Substitutions in a minibinder designed against a bacterial Sel1 repeat family protein

Target, a bacterial Sel1 repeat family protein: MKTDSMRRLQRDAELGDAVAQFNLGIVYGNRSGEIGYDVEDRRTDAIRWLLRSANQGLPRAQTRLAEIYVDGPGASKDAVKAAAWFLLAAAGEAGARGQTARSGYKRAAAHLTATQIAQAHRRASRWKPKIEEAEKTRAEAPELATVSP

Starting binder: SMTPLEKLEKALNAFKANPTEETREAALEALRAFLAYKNENGVSPDYEIDEELIEALRLLVGEQSRSYKFIVRLYKVNEIAREAAEEAQ

Predicted starting complex, target first:
């Protein structure tokens, strides 16, 4: 049974609120003790929501997603994705969280060849934010309607 | 000959030096072209976005603009990757 606060969080996340999506991903990643809900189910559900939040550009979501990719099954295969997300997170945030993302990038890159490091850099450089409806109204700035990333 | 980024730099510098409706319109058009190019082709990791370009862009569209924030983030991606590569030597 879901609480009212949990229903509200899920509704906000479905409407595209990037922080709600991040929080929901954290909630799913931390669930335990449920019959029929194992580690892989937690990982899958967490990634689903974190990916939506990360694709909207939220640095905390990008860092958490990168941590899952660098530490998860098939780590060498996911390390390029992890490095790319750490780069984006570090570029989007200052302070302690920015330093955490920079350290994460260095850790992920330590497992990569020079070619894979270039791939991660290109992946980060080609990334395009996928802004969802709830986020489209938050940063209203004097921007021409025809200018968008 | 001139890349979309070089065209944007030229138009932004002209706007910064002489902010008229004409230089503003040219800079906004160059920005649109660069973003369209970037969305289709990406931007080379070796491509230099510098602080003067970022300042001119800030004057054109403001710090709260998605275009400004996005280009600043691209600049920082390149800087962080470059710094990490230098430290690994």
């Amino acid at each position: 049974m879901k609480t009212d606060s949990m229903r509200r969080l899920q509704r906000d996340a479905e409407l595209g609120d990037a922080v709600a999506q991040f929080n929901l991903g954290i909630v799913y990643g931390n669930r335990s003790g449920e019959i029929g809900y194992d580690v892989e189910d937690r990982r899958t559900d967490a990634i689903r929501w974190l990916l939506r939040s990360a694709n909207q550009g939220l640095p905390r979501a990008q860092t958490r997603l990168a941590e899952i990719y660098v530490d998860g099954p098939g780590a060498s295969k996911d390390a390029v994705k992890a490095a790319a997300w750490f780069l984006l997170a570090a570029a989007g945030e200052a302070g302690a969280r920015g330093q955490t993302a920079r350290s994460g990038y260095k850790r992920a890159a330590a497992h990569l060849t020079a070619t894979q490091i270039a791939q991660a850099h290109r992946r980060a450089s080609r990334w395009k934010p996928k802004i969802e409806e709830a986020e489209k109204t938050r940063a209203e700035a004097p921007e021409l309607a025809t200018v968008s990333p | 000959s001139m890349t979309p980024l070089e065209k944007l730099e030229k138009a932004l510098n002209a706007f910064k030096a002489n902010p008229t409706e004409e230089t503003r319109e040219a800079a906004l058009e160059a920005l649109r072209a660069f973003l369209a190019y970037k969305n289709e082709n990406g931007v080379s990791p070796d491509y230099e976005i510098d602080e003067e370009l970022i300042e001119a862009l800030r004057l054109l569209v403001g710090e709260q603009s998605r275009s400004y924030k996005f280009i600043v983030r691209l600049y920082k991606v390149n800087e962080i990757a470059r710094e990490a590569a230098e430290e690994a030597q």

All structures and binding effects described here are computed rather than measured, and they may be mistaken.

Variant 1 is N41H, in helix 2 of the binder, where Asn41 makes a backbone hydrogen bond to target Arg126. Upon this substitution, the complex is predicted to form more readily. His41 bonds through its backbone to target Arg122, while binder Glu40 takes over the bond to Arg126. Some other contacts disappear, so the gain may reflect a better seating of the end of the helix. N41H is carried forward.

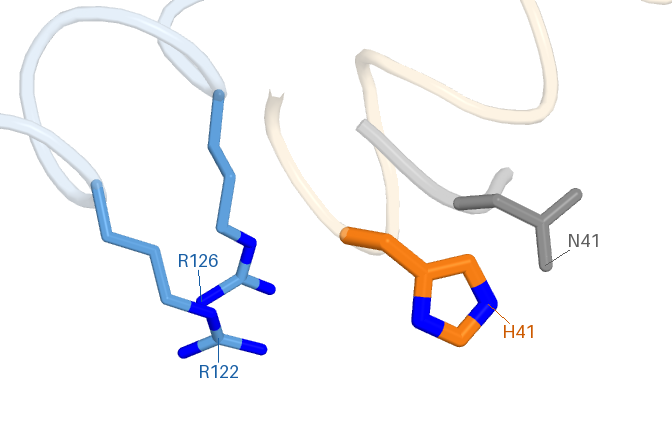
N41H near target Arg122 and Arg126, with the old side chain gray, the new one orange and target residues blue. The close-ups each come from a single predicted structure, whose polar contacts are dashed; the description keeps to bonds found in a majority of the models.

Variant 2 is E40I+A81I. Binder Glu40 holds the backbone bond to target Arg126, and Ala81, in helix 4, grazes target Leu87, Tyr105 and His121. For this pair, the model expects binding to hold. The binder moves, and Ile81 settles against the residues that alanine grazed, while Ile40 disengages. Added packing may offset lost hydrogen bonds. Neither substitution is kept.

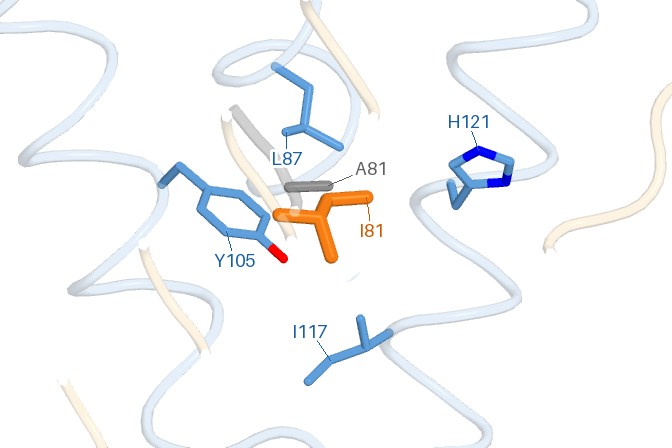
A81I with target Leu87, Tyr105, Ile117 and His121.

Variant 3 is K69L+R73Q, both in helix 4. Binder Lys69 has no lasting contact, whereas Arg73 hydrogen-bonds to target Gln62 and the backbone of Gly57 and Leu88, and lies against Ala91 and Gly92. With both in place, the binder appears in the model to match the best design so far. Leu69 stays free, and Gln73 rests on target Trp127 in an altered pose. The arginine's network seems replaceable, but the pair is not adopted.

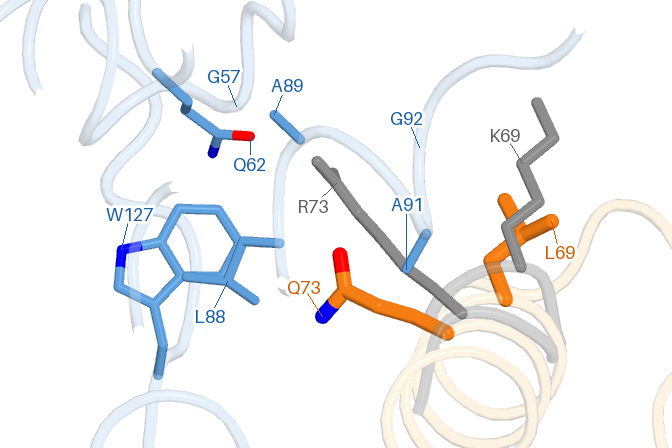
R73Q and K69L with target Gly57, Gln62, Leu88, Ala91, Gly92 and Trp127.

Variant 4 is V43S, in the binder loop after helix 2, where the Val43 backbone bonds to target Ser125. The binder with V43S is predicted to fall far short of the best design so far. Ser43 touches Ser125 without that bond, and binder Lys38 and Glu40 lose their bonds to target Trp127 and Arg126. Valine's branched, nonpolar side chain probably helps shape the loop, and it is retained.

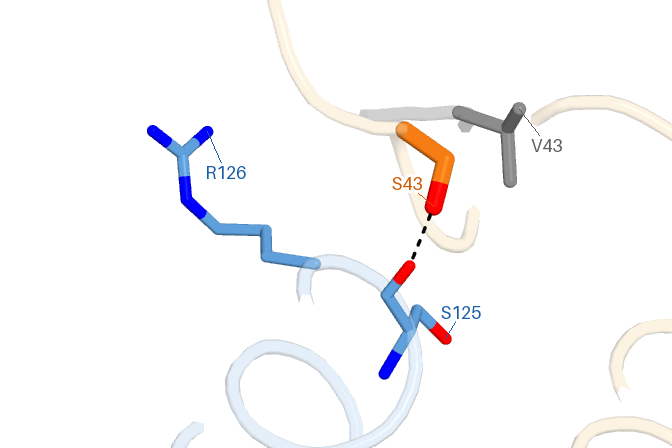
V43S with target Ser125 and Arg126, the old binder laid onto the new pose.

Variant 5 is S44Q+E83L. Binder Ser44, in the loop, brushes target His121, and Glu83, in helix 4, forms a salt bridge with target Arg102. The predicted complex bearing both is likely looser than with the best design so far. Neither new residue engages the target, and the repositioned binder loses its bonds to target Ser125, Arg126 and Trp127. Leucine cannot pair with arginine's charge, a plausible cost, though Gln44 may contribute. Both are dropped.

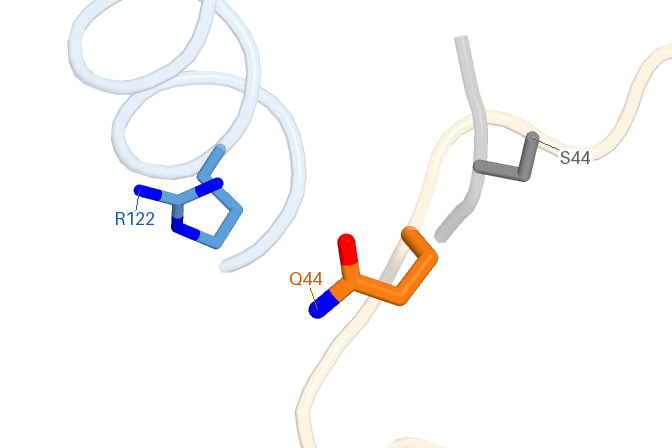
S44Q with target Arg122.

Variant 6 is K38E, in helix 2, where binder Lys38 donates a hydrogen bond to the backbone of target Trp127. If this substitution is made, predicted binding is comparable. Glu38 does not engage the target, but the binder resettles so that its Arg73 bonds to the Trp127 backbone. That exchange may explain why the charge reversal is tolerated. Lys38 stays.

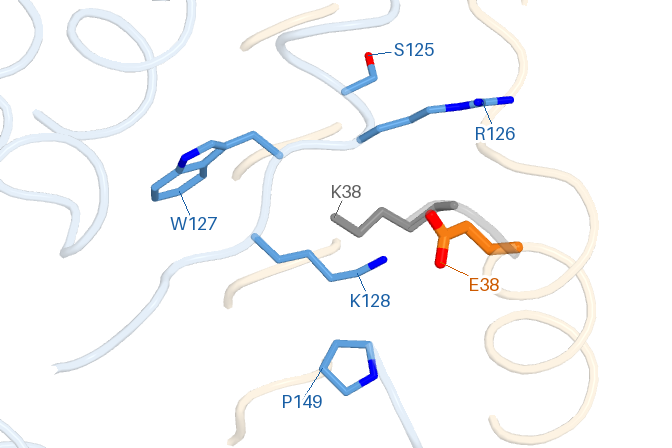
K38E with target Ser125, Arg126, Trp127 and Lys128.

Variant 7 is I71V, at a helix 4 position with no sustained target contact. Upon this substitution, the complex is predicted to form less readily. Val71 is also out of contact, yet binder Val43 and Leu74 let go of target Ser125. The missing methyl group may loosen the binder's own packing, an indirect effect that the contacts cannot confirm. Ile71 is retained.

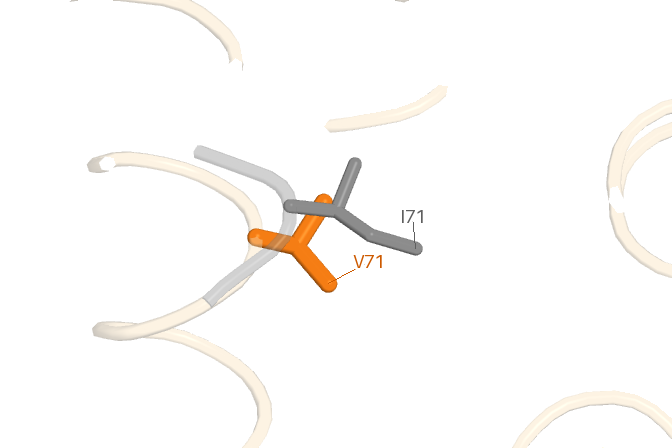
I71V, with no target residue near enough to draw.

Variant 8 is G42Q+F70H. Binder Gly42, in the loop, lightly touches target Ser125 and Arg126, and Phe70, in helix 4, rests on target Trp127. For this pair, the model expects binding to fall. In a changed pose, His70 bonds to the Trp127 backbone and touches target Pro129, but Gln42 makes no contact, and binder Lys38 and Glu40 lose their bonds. The loop may need glycine's flexibility, although the substitutions cannot be separated. Neither is kept.

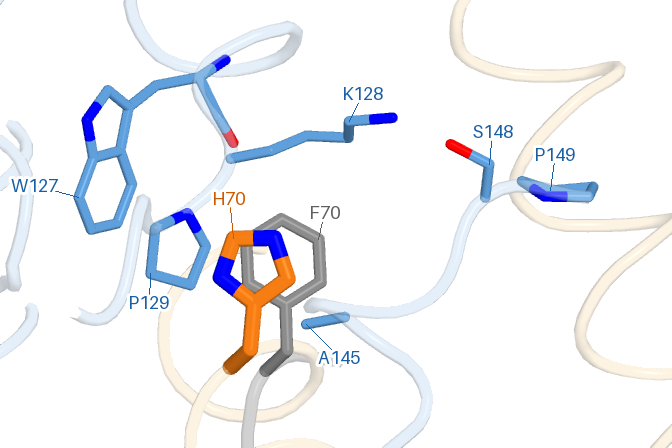
F70H with target Trp127, Lys128 and Pro129.

Variant 9 is H41I, replacing the binder histidine whose backbone bonds to target Arg122. With H41I in place, the binder appears in the model to underperform the best design so far. Ile41 loses that bond, and the nearby bonds to target Ser125, Arg126 and Trp127 go too. Isoleucine's branching close to the backbone may suit this helix end less well than histidine's shape. His41 stays.

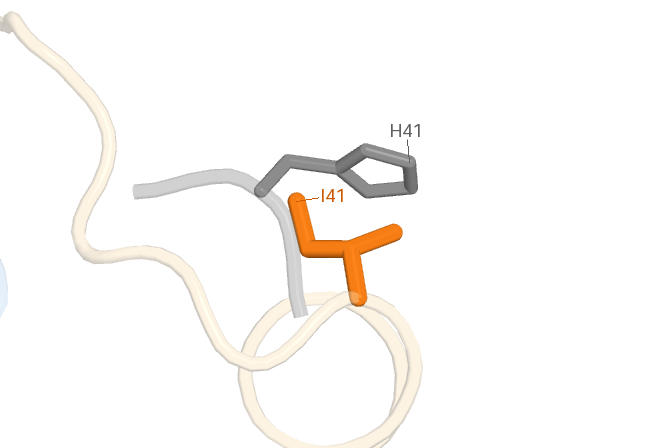
H41I, the old binder laid onto the new pose, with no target residue near enough to draw.

Variant 10 is R66I, in helix 4, where binder Arg66 only skims target Ile131, Lys136 and Ala139. The binder with R66I is predicted to match the best design so far. Ile66 makes a similarly faint contact with target Glu140, and the remaining interface is unchanged. This peripheral position seems to contribute little, and the substitution is not adopted.

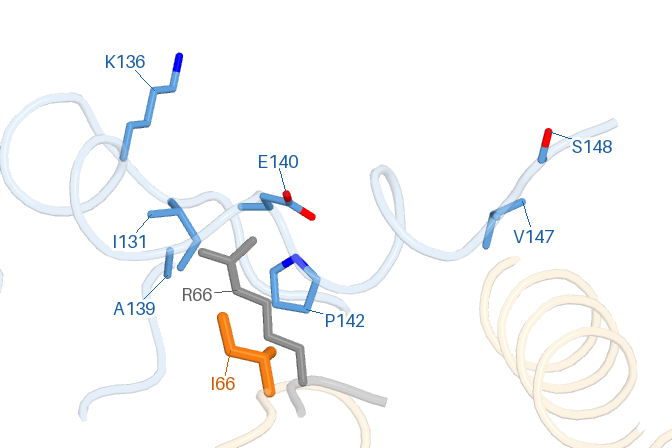
R66I with target Ile131, Lys136, Ala139 and Glu140.

Variant 11 is K76M+E87D, both in helix 4. Binder Lys76 leans on target Ala91, and Glu87 forms a salt bridge with target Lys106. The predicted complex bearing both is likely looser than with the best design so far. Each new residue keeps its predecessor's contact, so the local interactions do not explain the decline. The binder does move, giving up bonds to target Ser125, Arg126 and Trp127. The pair is discarded.

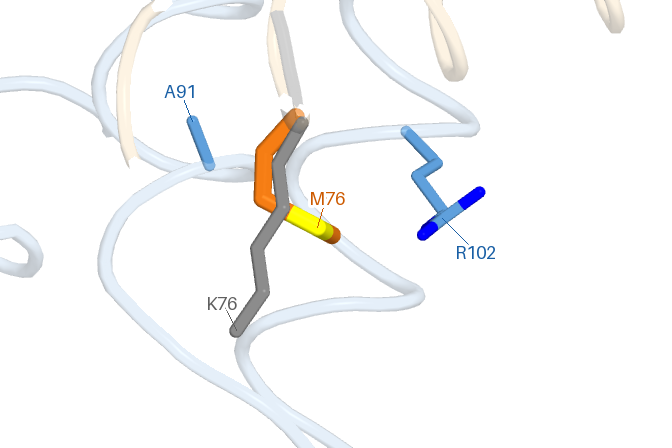
K76M with target Ala91 and Arg102.

Variant 12 is V43L+R73F. Binder Val43 has its backbone bond to target Ser125, and Arg73 bonds to target Gly57, Gln62 and Leu88. If both substitutions are made, predicted binding is much poorer. Leu43 keeps the Ser125 bond in a displaced pose, while Phe73 lies against Leu88 and target Ala91 without hydrogen bonding. Since the variant with Gln73 was tolerated, the cause may be leucine's different shape in the loop or a rigid ring at position 73. Neither is kept.

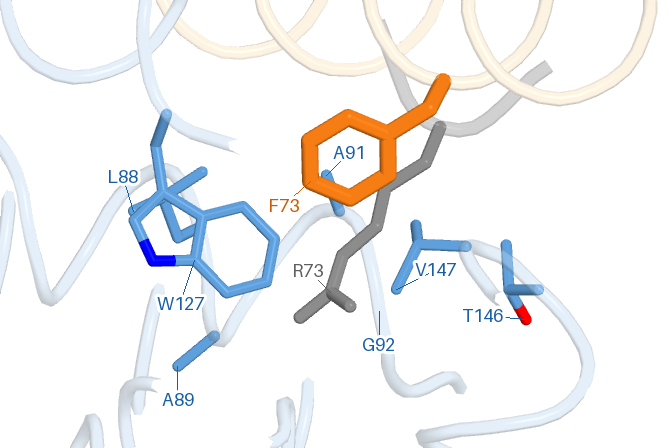
R73F with target Leu88, Ala91, Gly92 and Trp127.

Variant 13 is A84L, in helix 4, where binder Ala84 sits against target Tyr105. Upon this substitution, the complex is predicted to form less readily. Leu84 still meets Tyr105, but binder Val77 and Ile80 lose contact with target Leu87. The larger side chain probably props the helix away from that hydrophobic surface. Ala84 is retained.

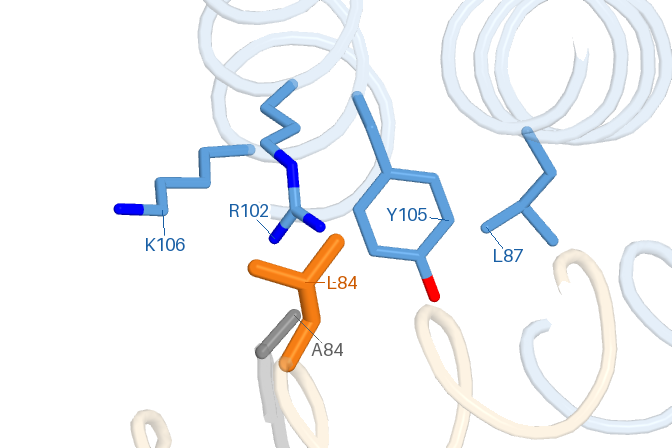
A84L with target Leu87, Arg102, Tyr105 and Lys106.

Variant 14 is A84G, removing the binder methyl group that touches target Tyr105. For A84G, the model expects binding to hold. Gly84 gives up that contact, but no others are lost. Taken with the leucine result, this suggests that being small matters more here than touching the tyrosine. The best design so far is unchanged.

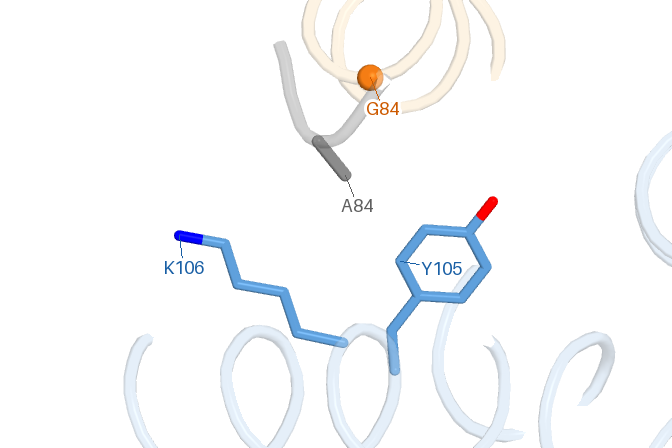
A84G with target Tyr105 and Lys106.

Variant 15 is P45F+E87I. Binder Pro45, in the loop, rests against target His121, and Glu87 pairs with target Lys106. With both in place, the binder appears in the model to bind far more weakly than the best design so far. Phe45 leaves the target, Ile87 only brushes Lys106, and the shifted binder loses bonds to target Ser125, Arg126 and Trp127. The loss of proline's rigidity, the salt bridge or both could be responsible. Both substitutions are dropped.

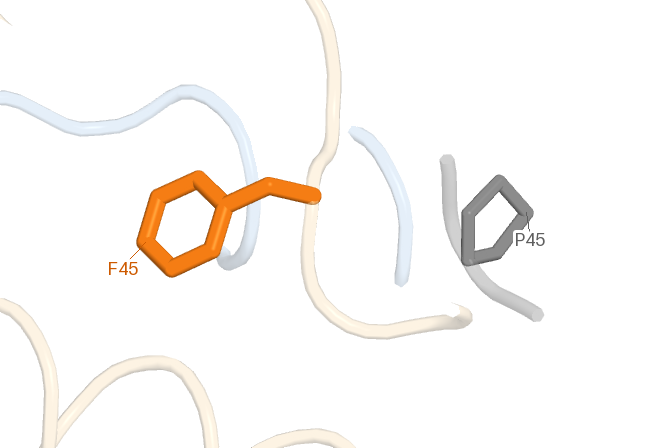
P45F, the old binder laid onto the new pose, with no target residue near enough to draw.

Variant 16 is N13F, in helix 1, where binder Asn13 has no lasting contact with the target. The binder with N13F is predicted to outbind the best design so far. Phe13 is equally uninvolved, although binder Arg66 now touches target Ile131 and forms a salt bridge with Glu140. The effect is presumably indirect, perhaps through the binder's own fold, and the contacts do not establish its cause. N13F is carried forward.

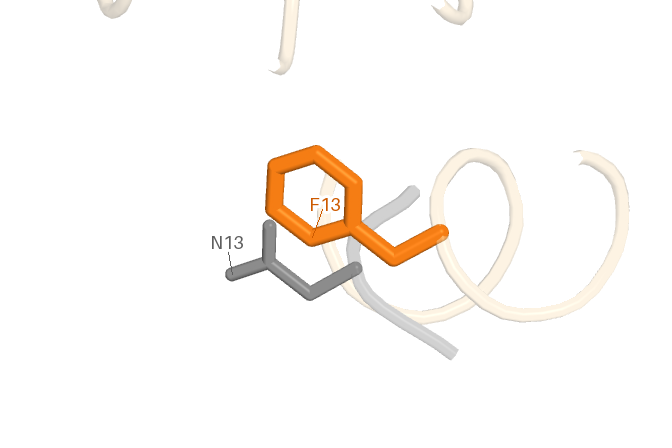
N13F, with no target residue near enough to draw.

Variant 17 is N39D+F70E. Binder Asn39, in helix 2, makes a backbone bond to target Arg126 and touches Lys128, while Phe70 lies against target Trp127 and Pro129. The predicted complex bearing both is likely tighter than with the best design so far. Asp39 keeps the asparagine's contacts and adds a salt bridge to Lys128, which Glu70 also touches. The binder reorients, with its Arg73 bonding to the Trp127 backbone. Negative charge probably suits this basic target loop, though neither substitution is tested alone. Both are carried forward.

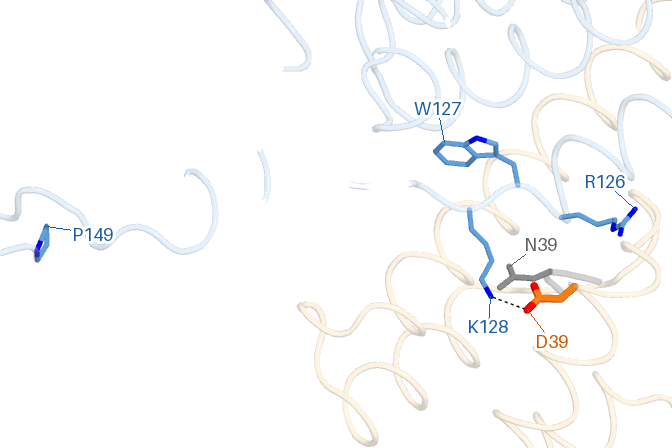
N39D with target Arg126, Trp127 and Lys128.

Variant 18 is R24K+Q64D, in helix 2 and the loop before helix 4, where neither binder residue engages the target. If both substitutions are made, predicted binding is comparable. The new residues also stay clear, consistent with tolerant positions, and binder Glu70 loses its touch on target Lys128 at no apparent cost. The pair is not adopted.

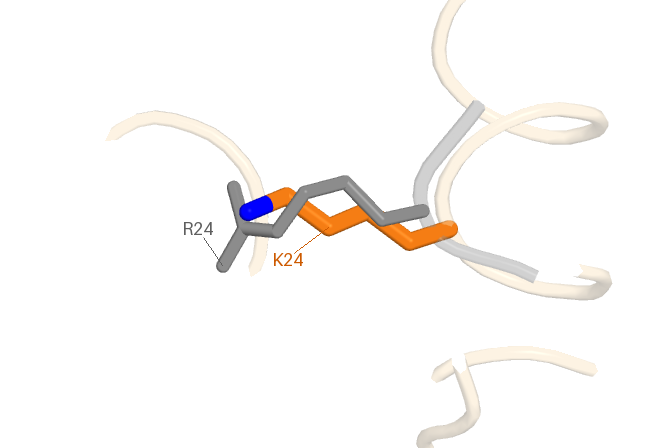
R24K, with no target residue near enough to draw.

Variant 19 is E87D, shortening the binder side chain that pairs with target Lys106. Upon this substitution, the complex is predicted to form as readily as before. Asp87 preserves the salt bridge, so either acid seems adequate. This hints that K76M caused the decline in variant 11, although the background differs. Glu87 stays.

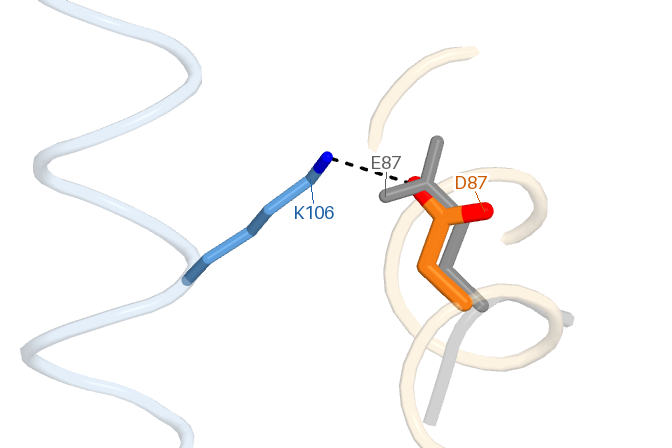
E87D with target Lys106.

The best design overall is variant 17, which carries N13F+N39D+N41H+F70E and is predicted to bind far better than the starting binder, with a confidently modelled interface.

Final binder: SMTPLEKLEKALFAFKANPTEETREAALEALRAFLAYKDEHGVSPDYEIDEELIEALRLLVGEQSRSYKEIVRLYKVNEIAREAAEEAQ

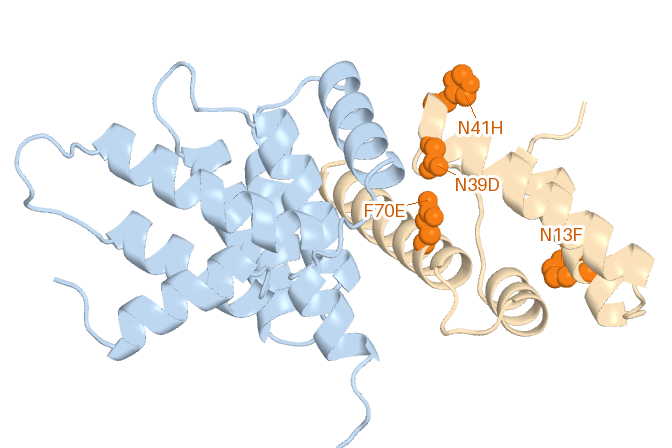
The final complex, with the target pale blue, the binder pale orange and side chains that differ from the start as orange spheres.

The predictions favor a binder that lays nonpolar side chains from helix 4, chiefly Val77 and Ile80, over the target surface around Leu87, Ala90 and Ala91. Binder Leu74 and Asn78 meet target Ser125 and His121, and position 84 does best with a small residue facing target Tyr105. Acidic side chains suit the surrounding positive charges: binder Asp39, introduced together with Glu70, pairs with target Lys128, Glu83 with Arg102, and Glu87 or Asp87 with Lys106.

The models also favor keeping the binder stretch from His41 to Pro45, especially Val43, whose backbone bonds to target His121 and Ser125. Phe13 and Ile71 are preferred despite making no direct contact, whereas positions 38 and 66 tolerate the changes tried. The predictions argue against replacing Val43, placing isoleucine at 41 or adding bulk at 84, and, less certainly because the evidence comes from paired substitutions, against altering the rest of the loop or trading the acids at 83 and 87 for hydrophobic residues.